# Designing a minibinder against a bacterial YtkA-like domain

The target is a bacterial YtkA-like domain-containing protein.

Target sequence: MKRVHWFLLAVGLALTGCGGGGVGLPPDTTPPVIQSLQVLPDGLIVSGAEILVRVTATDDRAVQTAEVVATYPDGTEGRYAMQADSGSGYRVGFIAQWDMSRATGTALRIQVVVADASGNQATAEKSLSTPLPPPESPF

Starting binder sequence: SEEEIKKKLEKWAMEILDSILEFLEKEKGKKLKLKIKKRKYEKKKDEDKISVEFEVDNEIYLLIVKVKKKNGKPIDTKAFLYSQ

Structure prediction before any mutation:
């Protein structure tokens, strides 16, 4: 912040423009770093399975959000906000569920998106195997 | 007819079980047996449902297969598989 009298009026605008969350700090341009991604179970997934996703992620300032975006074999998405664990860890558990009669593929895609307060992002992805689409409905 | 819907739904559920068994055999690289533990048919005004509890390779699963109805006519189907 270069002018003191100007900042008395602008201090409340910190997050709406360049300048980030910290008044007087340079903008944060460094994205978070995802250091590990674990998905349990690892391998074959059937509809109704409980899935646990764990990630470790760091940022030069702070990780603000972590989210799982699951793409199911029927083309639907689930979004699951992750909770901080110990240290730099984040985790979420959810029930994987999709309509098997509408499945067109054999993969469940798990994507983790980690963001800091400035909107810099890192992503990581893992695909799990799912059953073949079922026979066509008789109806 | 209600009997026709039930028979078609039962047949479809069995075809799905065969498909699941084939998939599991491919993924595990060995022949497996599928044992049906329970089956249940439930009829409602707007929906008929078959639930099949079965075992493959010492794991228990629940298949739920539904047909949604409007004015007694099938309009949609859904199939869900759960690990127990």
């Amino acid at each position: 912040m270069k002018r003191v009298h100007w900042f008395l009026l602008a201090v409340g605008l910190a997050l709406t423009g360049c300048g980030g969350g910290g008044v007087g700090l340079p903008p944060d341009t460094t994205p978070p770093v995802i250091q590990s991604l674990q998905v349990l179970p690892d391998g074959l997934i059937v509809s109704g399975a409980e899935i646990l996703v764990r990630v470790t992620a760091t940022d030069d300032r702070a990780v603000q959000t972590a989210e799982v975006v699951a793409t199911y074999p029927d083309g639907t998405e689930g979004r699951y906000a992750m909770q901080a664990d110990s240290g730099s860890g984040y985790r979420v558990g959810f029930i994987a569920q999709w309509d098997m009669s509408r499945a067109t593929g054999t993969a469940l895609r798990i994507q983790v998106v980690v963001a800091d307060a400035s909107g810099n992002q890192a992503t990581a992805e893992k695909s799990l195997s799912t059953p073949l689409p079922p026979p066509e409905s008789p109806f | 007819s209600e009997e026709e819907i039930k028979k078609k739904l039962e047949k479809w559920a069995m075809e799905i079980l065969d498909s699941i068994l084939e998939f599991l055999e491919k993924e595990k690289g060995k022949k497996l047996k599928l044992k049906i533990k329970k089956r249940k048919y439930e009829k409602k005004k707007d929906e008929d449902k078959i639930s099949v509890e079965f075992e493959v390779d010492n794991e228990i699963y629940l298949l739920i297969v539904k047909v949604k109805k409007k004015n007694g006519k099938p309009i949609d189907t859904k199939a869900f598989l759960y690990s127990q």

All structures and binding effects described here come from computation, not measurement.

## The strand edge and the helix face

The first design is K66I+Y82F. Binder K66 has no steady target contact, while Y82 rests against target G48 and hydrogen-bonds to Q97. When the pair is applied, predicted binding should stay about the same. I66 remains out of contact, and F82 touches Q97 without the hydrogen bond, suggesting that the tyrosine hydroxyl adds little. The starting design remains the parent.

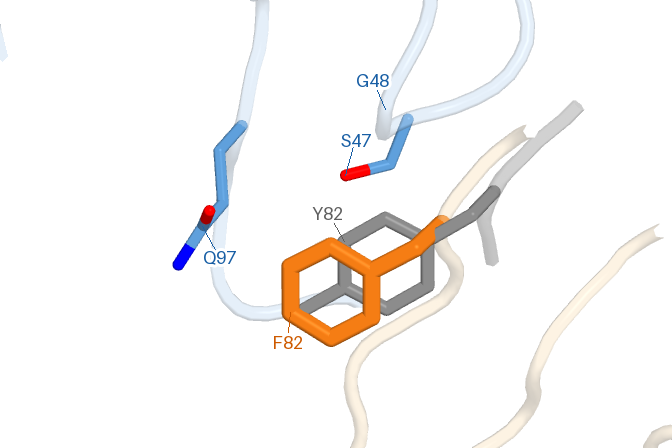
Y82F near target S47, G48 and Q97, with the old side chain gray, the new one orange and target residues blue. In every panel, a dashed line is a polar contact in that particular model; the text counts only contacts that most of the models share.

E15R reverses the charge of a binder helix residue lying against target P135. The bottom line is essentially unaffected binding in the model. Arginine keeps the contact, probably because either side chain can offer its methylene groups to an uncharged proline ring. The parent stays.

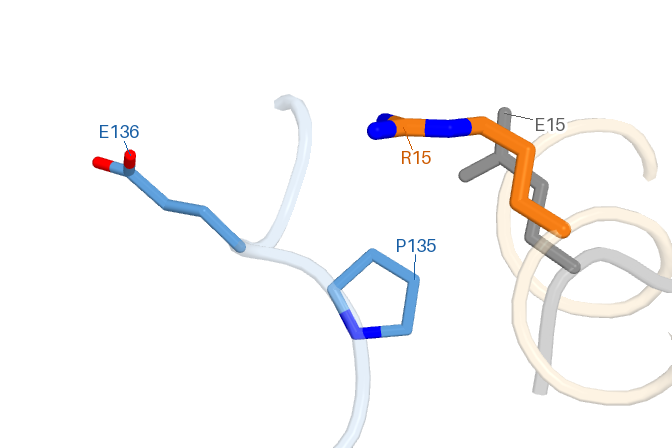
E15R beside target P135 and E136.

S19W+S83I replaces two binder serines. S19 only grazes target L132, P133 and P135, and S83 is similarly loose against V46, G48 and A49. Predicted binding after the pair is improved, and this design becomes the parent. W19 spreads across target M100, P131, P133, P134 and P135, while I83 settles against V46, G48 and A49. Aromatic rings stack well on prolines, and both substitutions plausibly bury more nonpolar surface, though their shares cannot be separated.

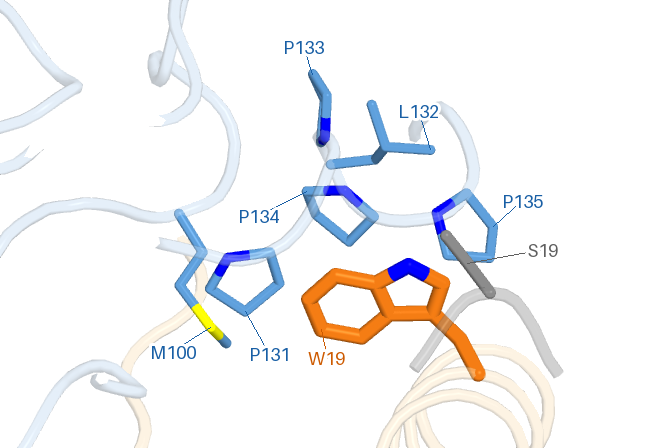
S19W with target M100 and P131 through P135.

E27D+V67F alters binder residues that touch target L44 and F139, respectively. With both applied, binding is expected to weaken, so the parent is kept. D27 still reaches L44, but F67 has no steady target contact. Binder E15 also loses target P135, and binder K78 loses its salt bridge to target D99. The larger ring may fit poorly and shift the interface, although neither substitution is tested alone.

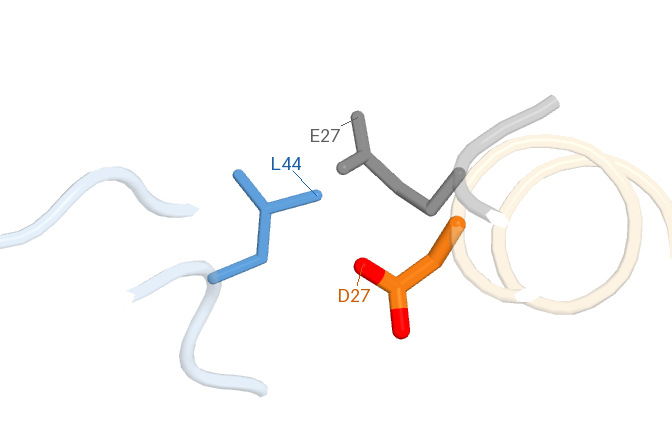
E27D beside target L44.

In Y82F+I83V, the binder residues replaced are the tyrosine bonded to target Q97 and the isoleucine covering V46, G48 and A49. On balance, predicted binding is unaffected, and the parent stands. F82 still touches Q97, while V83 retains only G48. The tolerance for this smaller contact hints that W19 supplied much of the earlier gain.

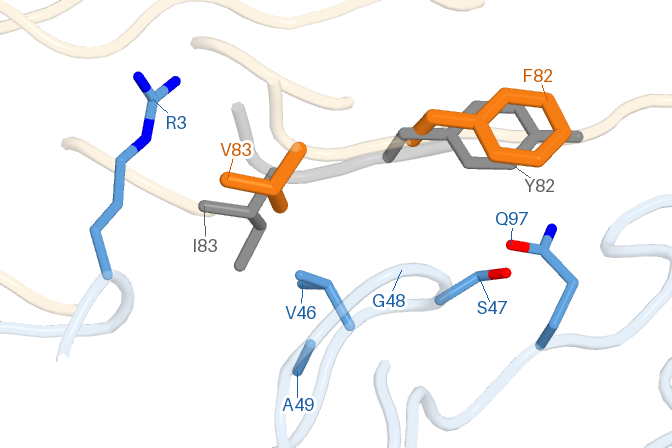
I83V and Y82F with target R3, V46, S47, G48, A49 and Q97.

## The central strand and the target's tail

A79S changes a binder strand residue that touches target M100 and hydrogen-bonds through its backbone to D99 and M100. Modelled binding afterward is about the same, and the substitution is not kept. Serine preserves those bonds and adds hydrogen bonding to target S101, but binder W12 and T77 lose their own contacts with S101. The gains and losses appear to cancel.

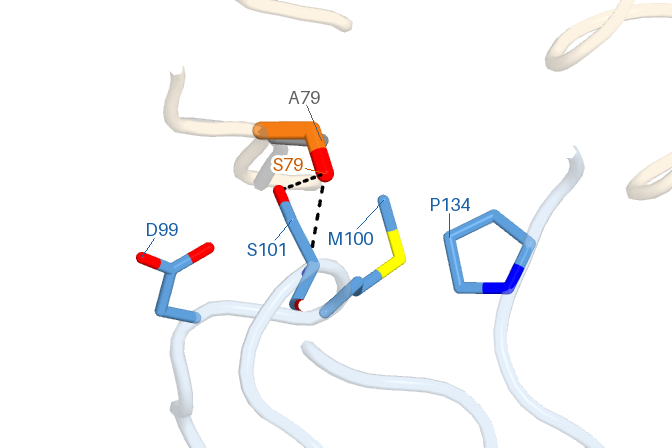
A79S among target D99, M100, S101 and P134.

W12D replaces a binder tryptophan that lies against target S101, E136, S137 and P138 and hydrogen-bonds to the P135 backbone. When it is applied, predicted binding should weaken sharply, leaving the parent in place. The model no longer settles on a reliable complex. Aspartate lacks the broad indole surface and its hydrogen-bond donor, and brings negative charge near target E136. This single substitution points to W12 as an anchor.

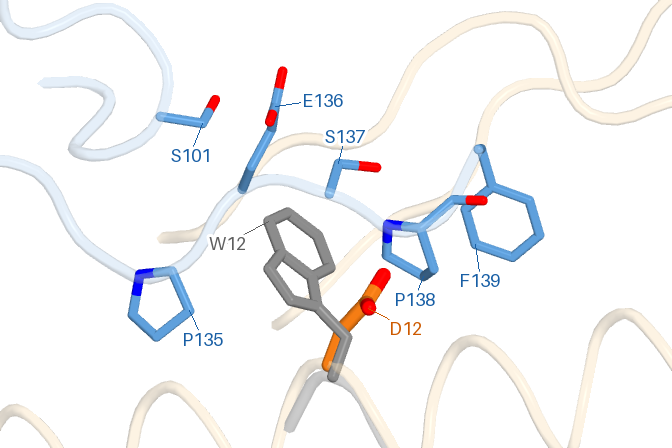
W12D, laid onto the parent's pose, with target S101 and P135 through F139.

T77H+L81H+Y82D alters the binder's contact strand. T77 hydrogen-bonds to target S101 and S137 and touches F139, L81 meets V46 and M100 and pairs with the G48 backbone, and Y82 bonds to Q97. The net prediction is poorer binding, and the parent stays. The new contacts are too uncertain to read. Histidine may crowd position 77 or be too polar at 81, but no one substitution can be blamed.

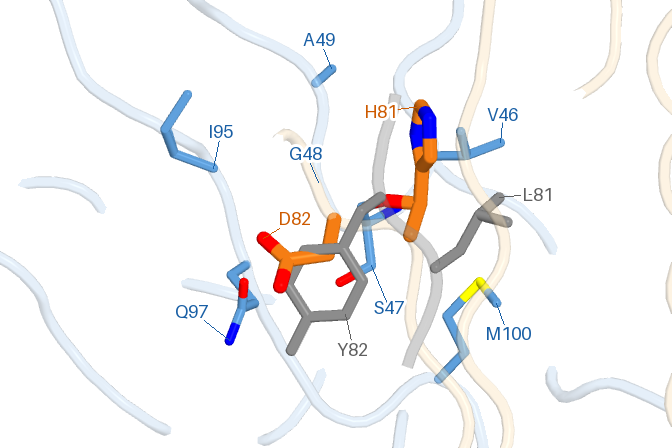
L81H and Y82D with target V46, S47, G48, A49, I95, Q97 and M100.

## Along the binder helix

E15Q removes the charge from the binder residue resting on target P135. Computed binding after this substitution is roughly unchanged, as is the choice of parent. Glutamine keeps the proline contact, although binder T77 loses its backbone bond to target S101. With negative, positive and neutral side chains performing alike, charge seems unimportant at position 15.

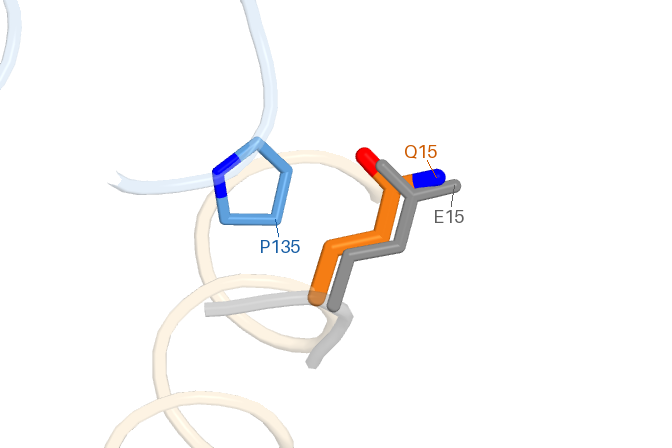
E15Q beside target P135.

E27F puts an aromatic ring in place of the binder glutamate touching target L44. With it applied, predicted binding should persist at about the same level, and the parent is retained. F27 also touches L44. A nonpolar partner might seem better suited to leucine, and the contacts do not explain why it brings no gain.

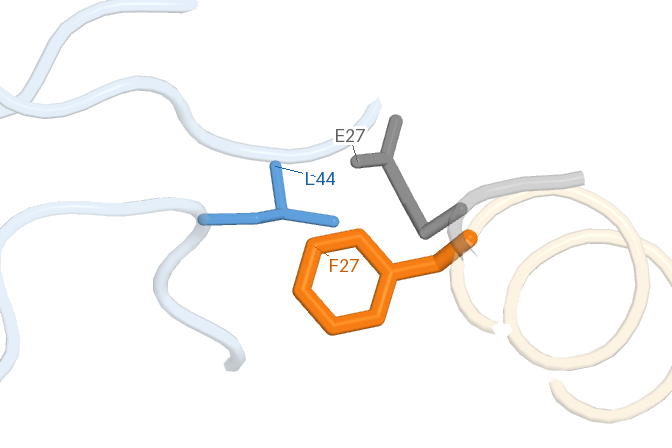
E27F beside target L44.

K8E+L9V changes binder K8, which lies along target P138 and F139, and L9, which also meets F139. The upshot is poorer predicted binding, so both are dropped. No dependable arrangement of the two chains emerges. Both replacements are shorter and may leave F139 less enclosed, while glutamate could also be repelled by the target's terminal carboxylate.

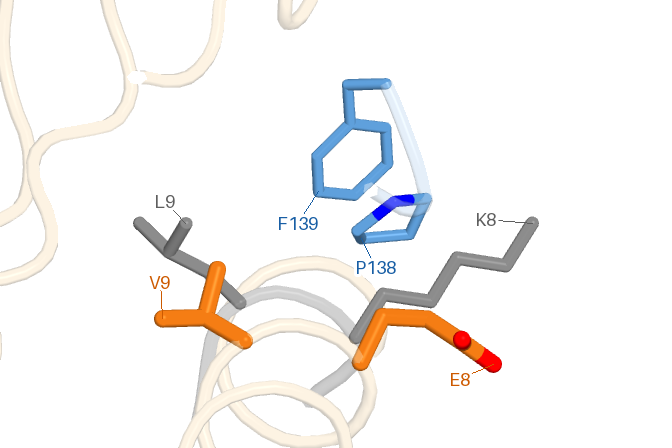
K8E and L9V near target P138 and F139.

## The contact strand and the F139 pocket

K78Q+L81M+Y82A returns to the binder strand. K78 forms a salt bridge with target D99 but sits near the like-charged R102. L81 contacts target V46, M100 and the G48 backbone, and Y82 bonds to Q97. Binding after these substitutions is predicted to improve, and the design becomes the parent.

Q78 still touches D99, with neither the salt bridge nor the repulsion. M81 keeps V46 and M100, adds S47, and makes its backbone bond to Q97 instead of G48. A82 only brushes G48 and Q97. Charge relief and a better-seated strand are both plausible causes, but the design does not distinguish them.

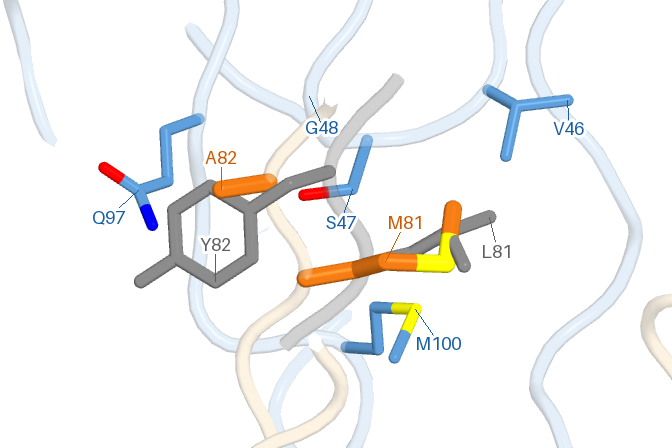
L81M and Y82A with target V46, S47, G48, Q97 and M100.

L9N+L63Q makes two binder leucines polar. L9 contacts target F139, while L63 just reaches M100. When both are applied, binding is expected to weaken greatly, and the parent stays. The model cannot place the binder with confidence. Amides are poor partners for these nonpolar residues, and losing the leucines may also loosen the binder's own core.

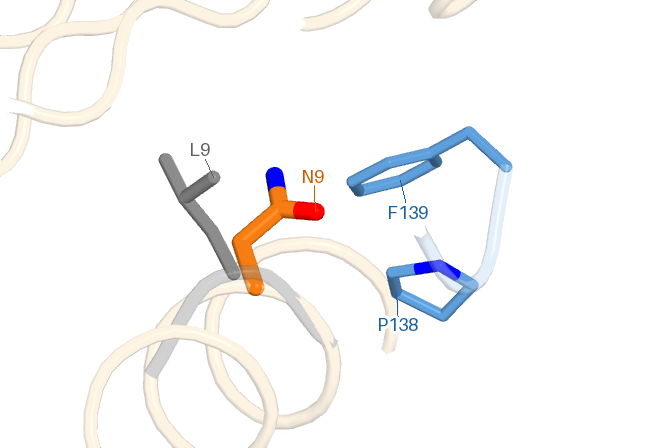
L9N, laid onto the parent's pose, near target P138 and F139.

K8W+P74M enlarges binder K8, which touches target P138 and F139, and P74, which also borders F139. The result is much poorer predicted binding, and neither is kept. With the binding geometry uncertain, the cause is open. Extra bulk may crowd F139, or removing proline may relax a useful backbone shape.

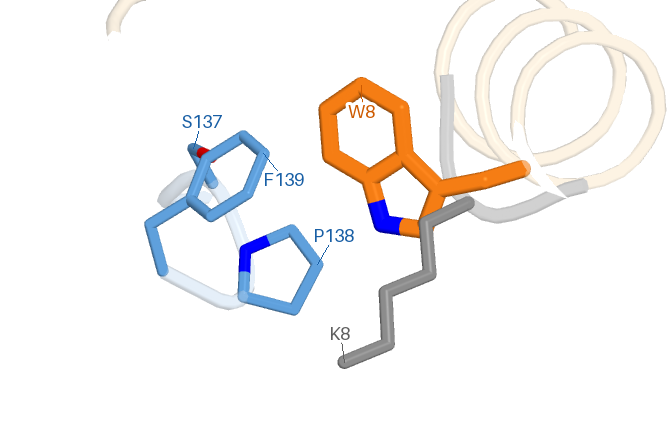
K8W with target S137, P138 and F139.

P74Y+A79K replaces that same binder proline beside target F139, along with the alanine that touches M100 and bonds through its backbone to D99 and M100. Modelled binding afterward is greatly reduced, so the parent remains. No well-defined complex results. Position 79 accepts serine but may lack room for a long, charged lysine, and tyrosine could equally disturb the pocket.

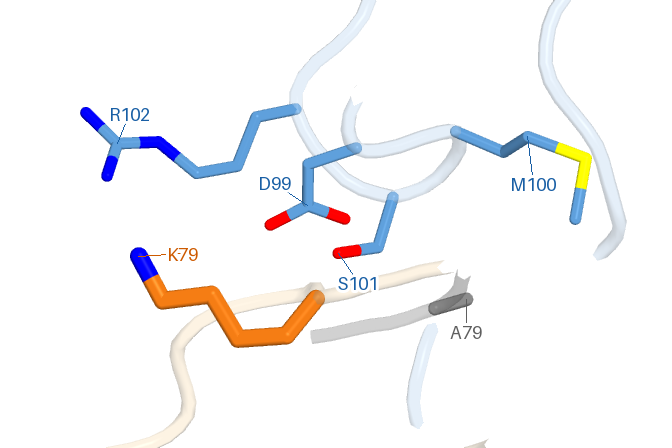
A79K, laid onto the parent's pose, with target D99, M100, S101 and R102.

## The helix over the proline-rich segment

F23V shrinks a binder helix residue that contacts target L44 and P131. When it is applied, predicted binding should strengthen greatly, and this design becomes the parent. V23 keeps P131 and gives up L44, so the contacts alone do not explain the gain. One possibility is that the smaller side chain leaves more room for W19, one helical turn away, to seat against the target.

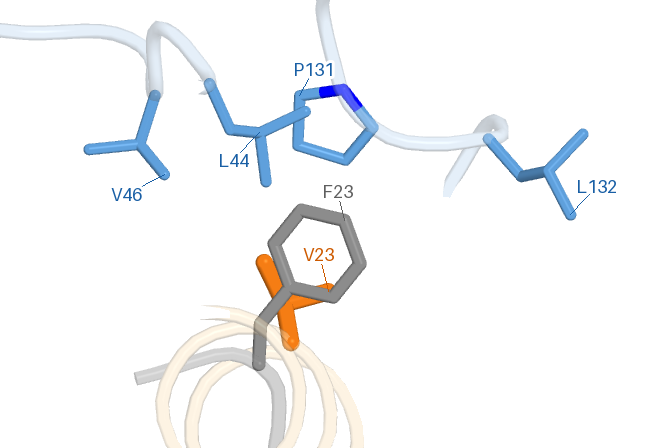
F23V with target L44, V46, P131 and L132.

I5V+I16K+I83R replaces three binder isoleucines. I5 contacts target F139, I16 lightly brushes M100 and P134, and I83 rests on G48 and A49. Taken together, they give far poorer predicted binding, and the parent is kept. The binder's placement becomes unreliable. Introducing charges against uncharged surfaces is a likely cost, though trimming I5 may contribute.

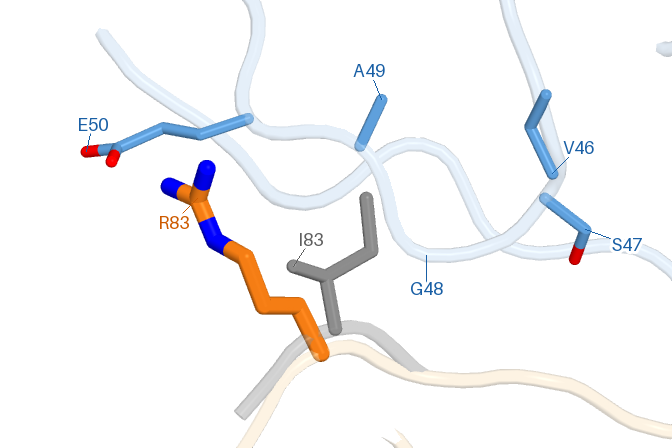
I83R with target V46, S47, G48, A49 and E50.

I16E changes only the binder isoleucine that skims target M100 and P134. Computed binding after it is sharply reduced, and it is not carried forward. E16 contacts P134, but binder W12 loses its hold on target E136 and its hydrogen bonds to the P135 and E136 backbone. A charge in this nonpolar setting probably unsettles the neighbouring anchor. A residue with little direct contact can still matter greatly.

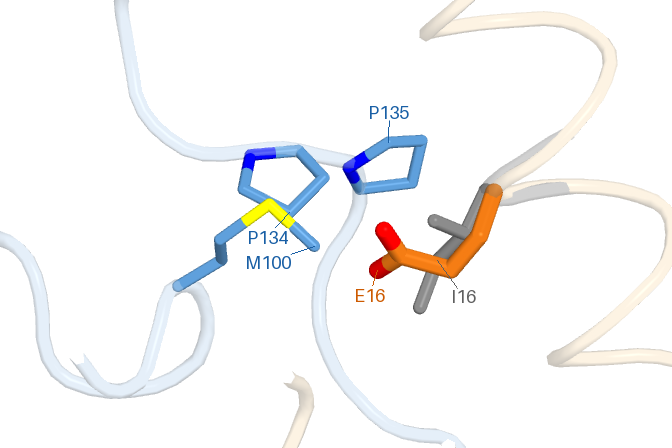
I16E with target M100, P134 and P135.

## What the target asks of a binder

The best design overall carries S19W+F23V+K78Q+L81M+Y82A+S83I. It is predicted to bind far better than the starting design, with a confidently modelled interface.

Final binder sequence: SEEEIKKKLEKWAMEILDWILEVLEKEKGKKLKLKIKKRKYEKKKDEDKISVEFEVDNEIYLLIVKVKKKNGKPIDTQAFMAIQ

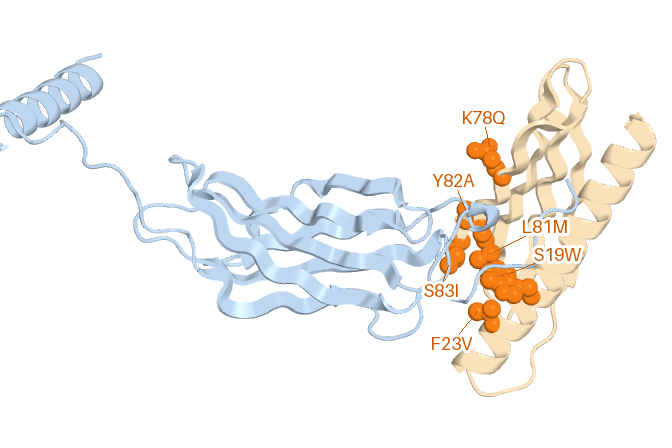
The final complex, with the target pale blue, the binder pale orange and side chains that differ from the start shown as orange spheres.

The predictions favor a binder helix that lays broad rings along the target's proline-rich tail, with W12 against P135 through P138 and W19 across M100 and P131 through P135. Between them, position 16 is best left nonpolar, and at 23 valine is favored over phenylalanine. Target F139 sits among binder I5, K8, L9, V67, P74 and T77. Every design altering this pocket fares worse in the model, although each also carries more than one substitution.

On the binder strand, the predictions favor a small residue at 79, whose backbone bonds to target D99 and M100. They also favor the combination of neutral Q78, flexible nonpolar M81 and small A82, with isoleucine or valine at 83. Positions 15, 27 and 66 tolerate quite different side chains. The main things to avoid are losing W12, placing charge at 16, and, less certainly, crowding the F139 pocket or making it polar.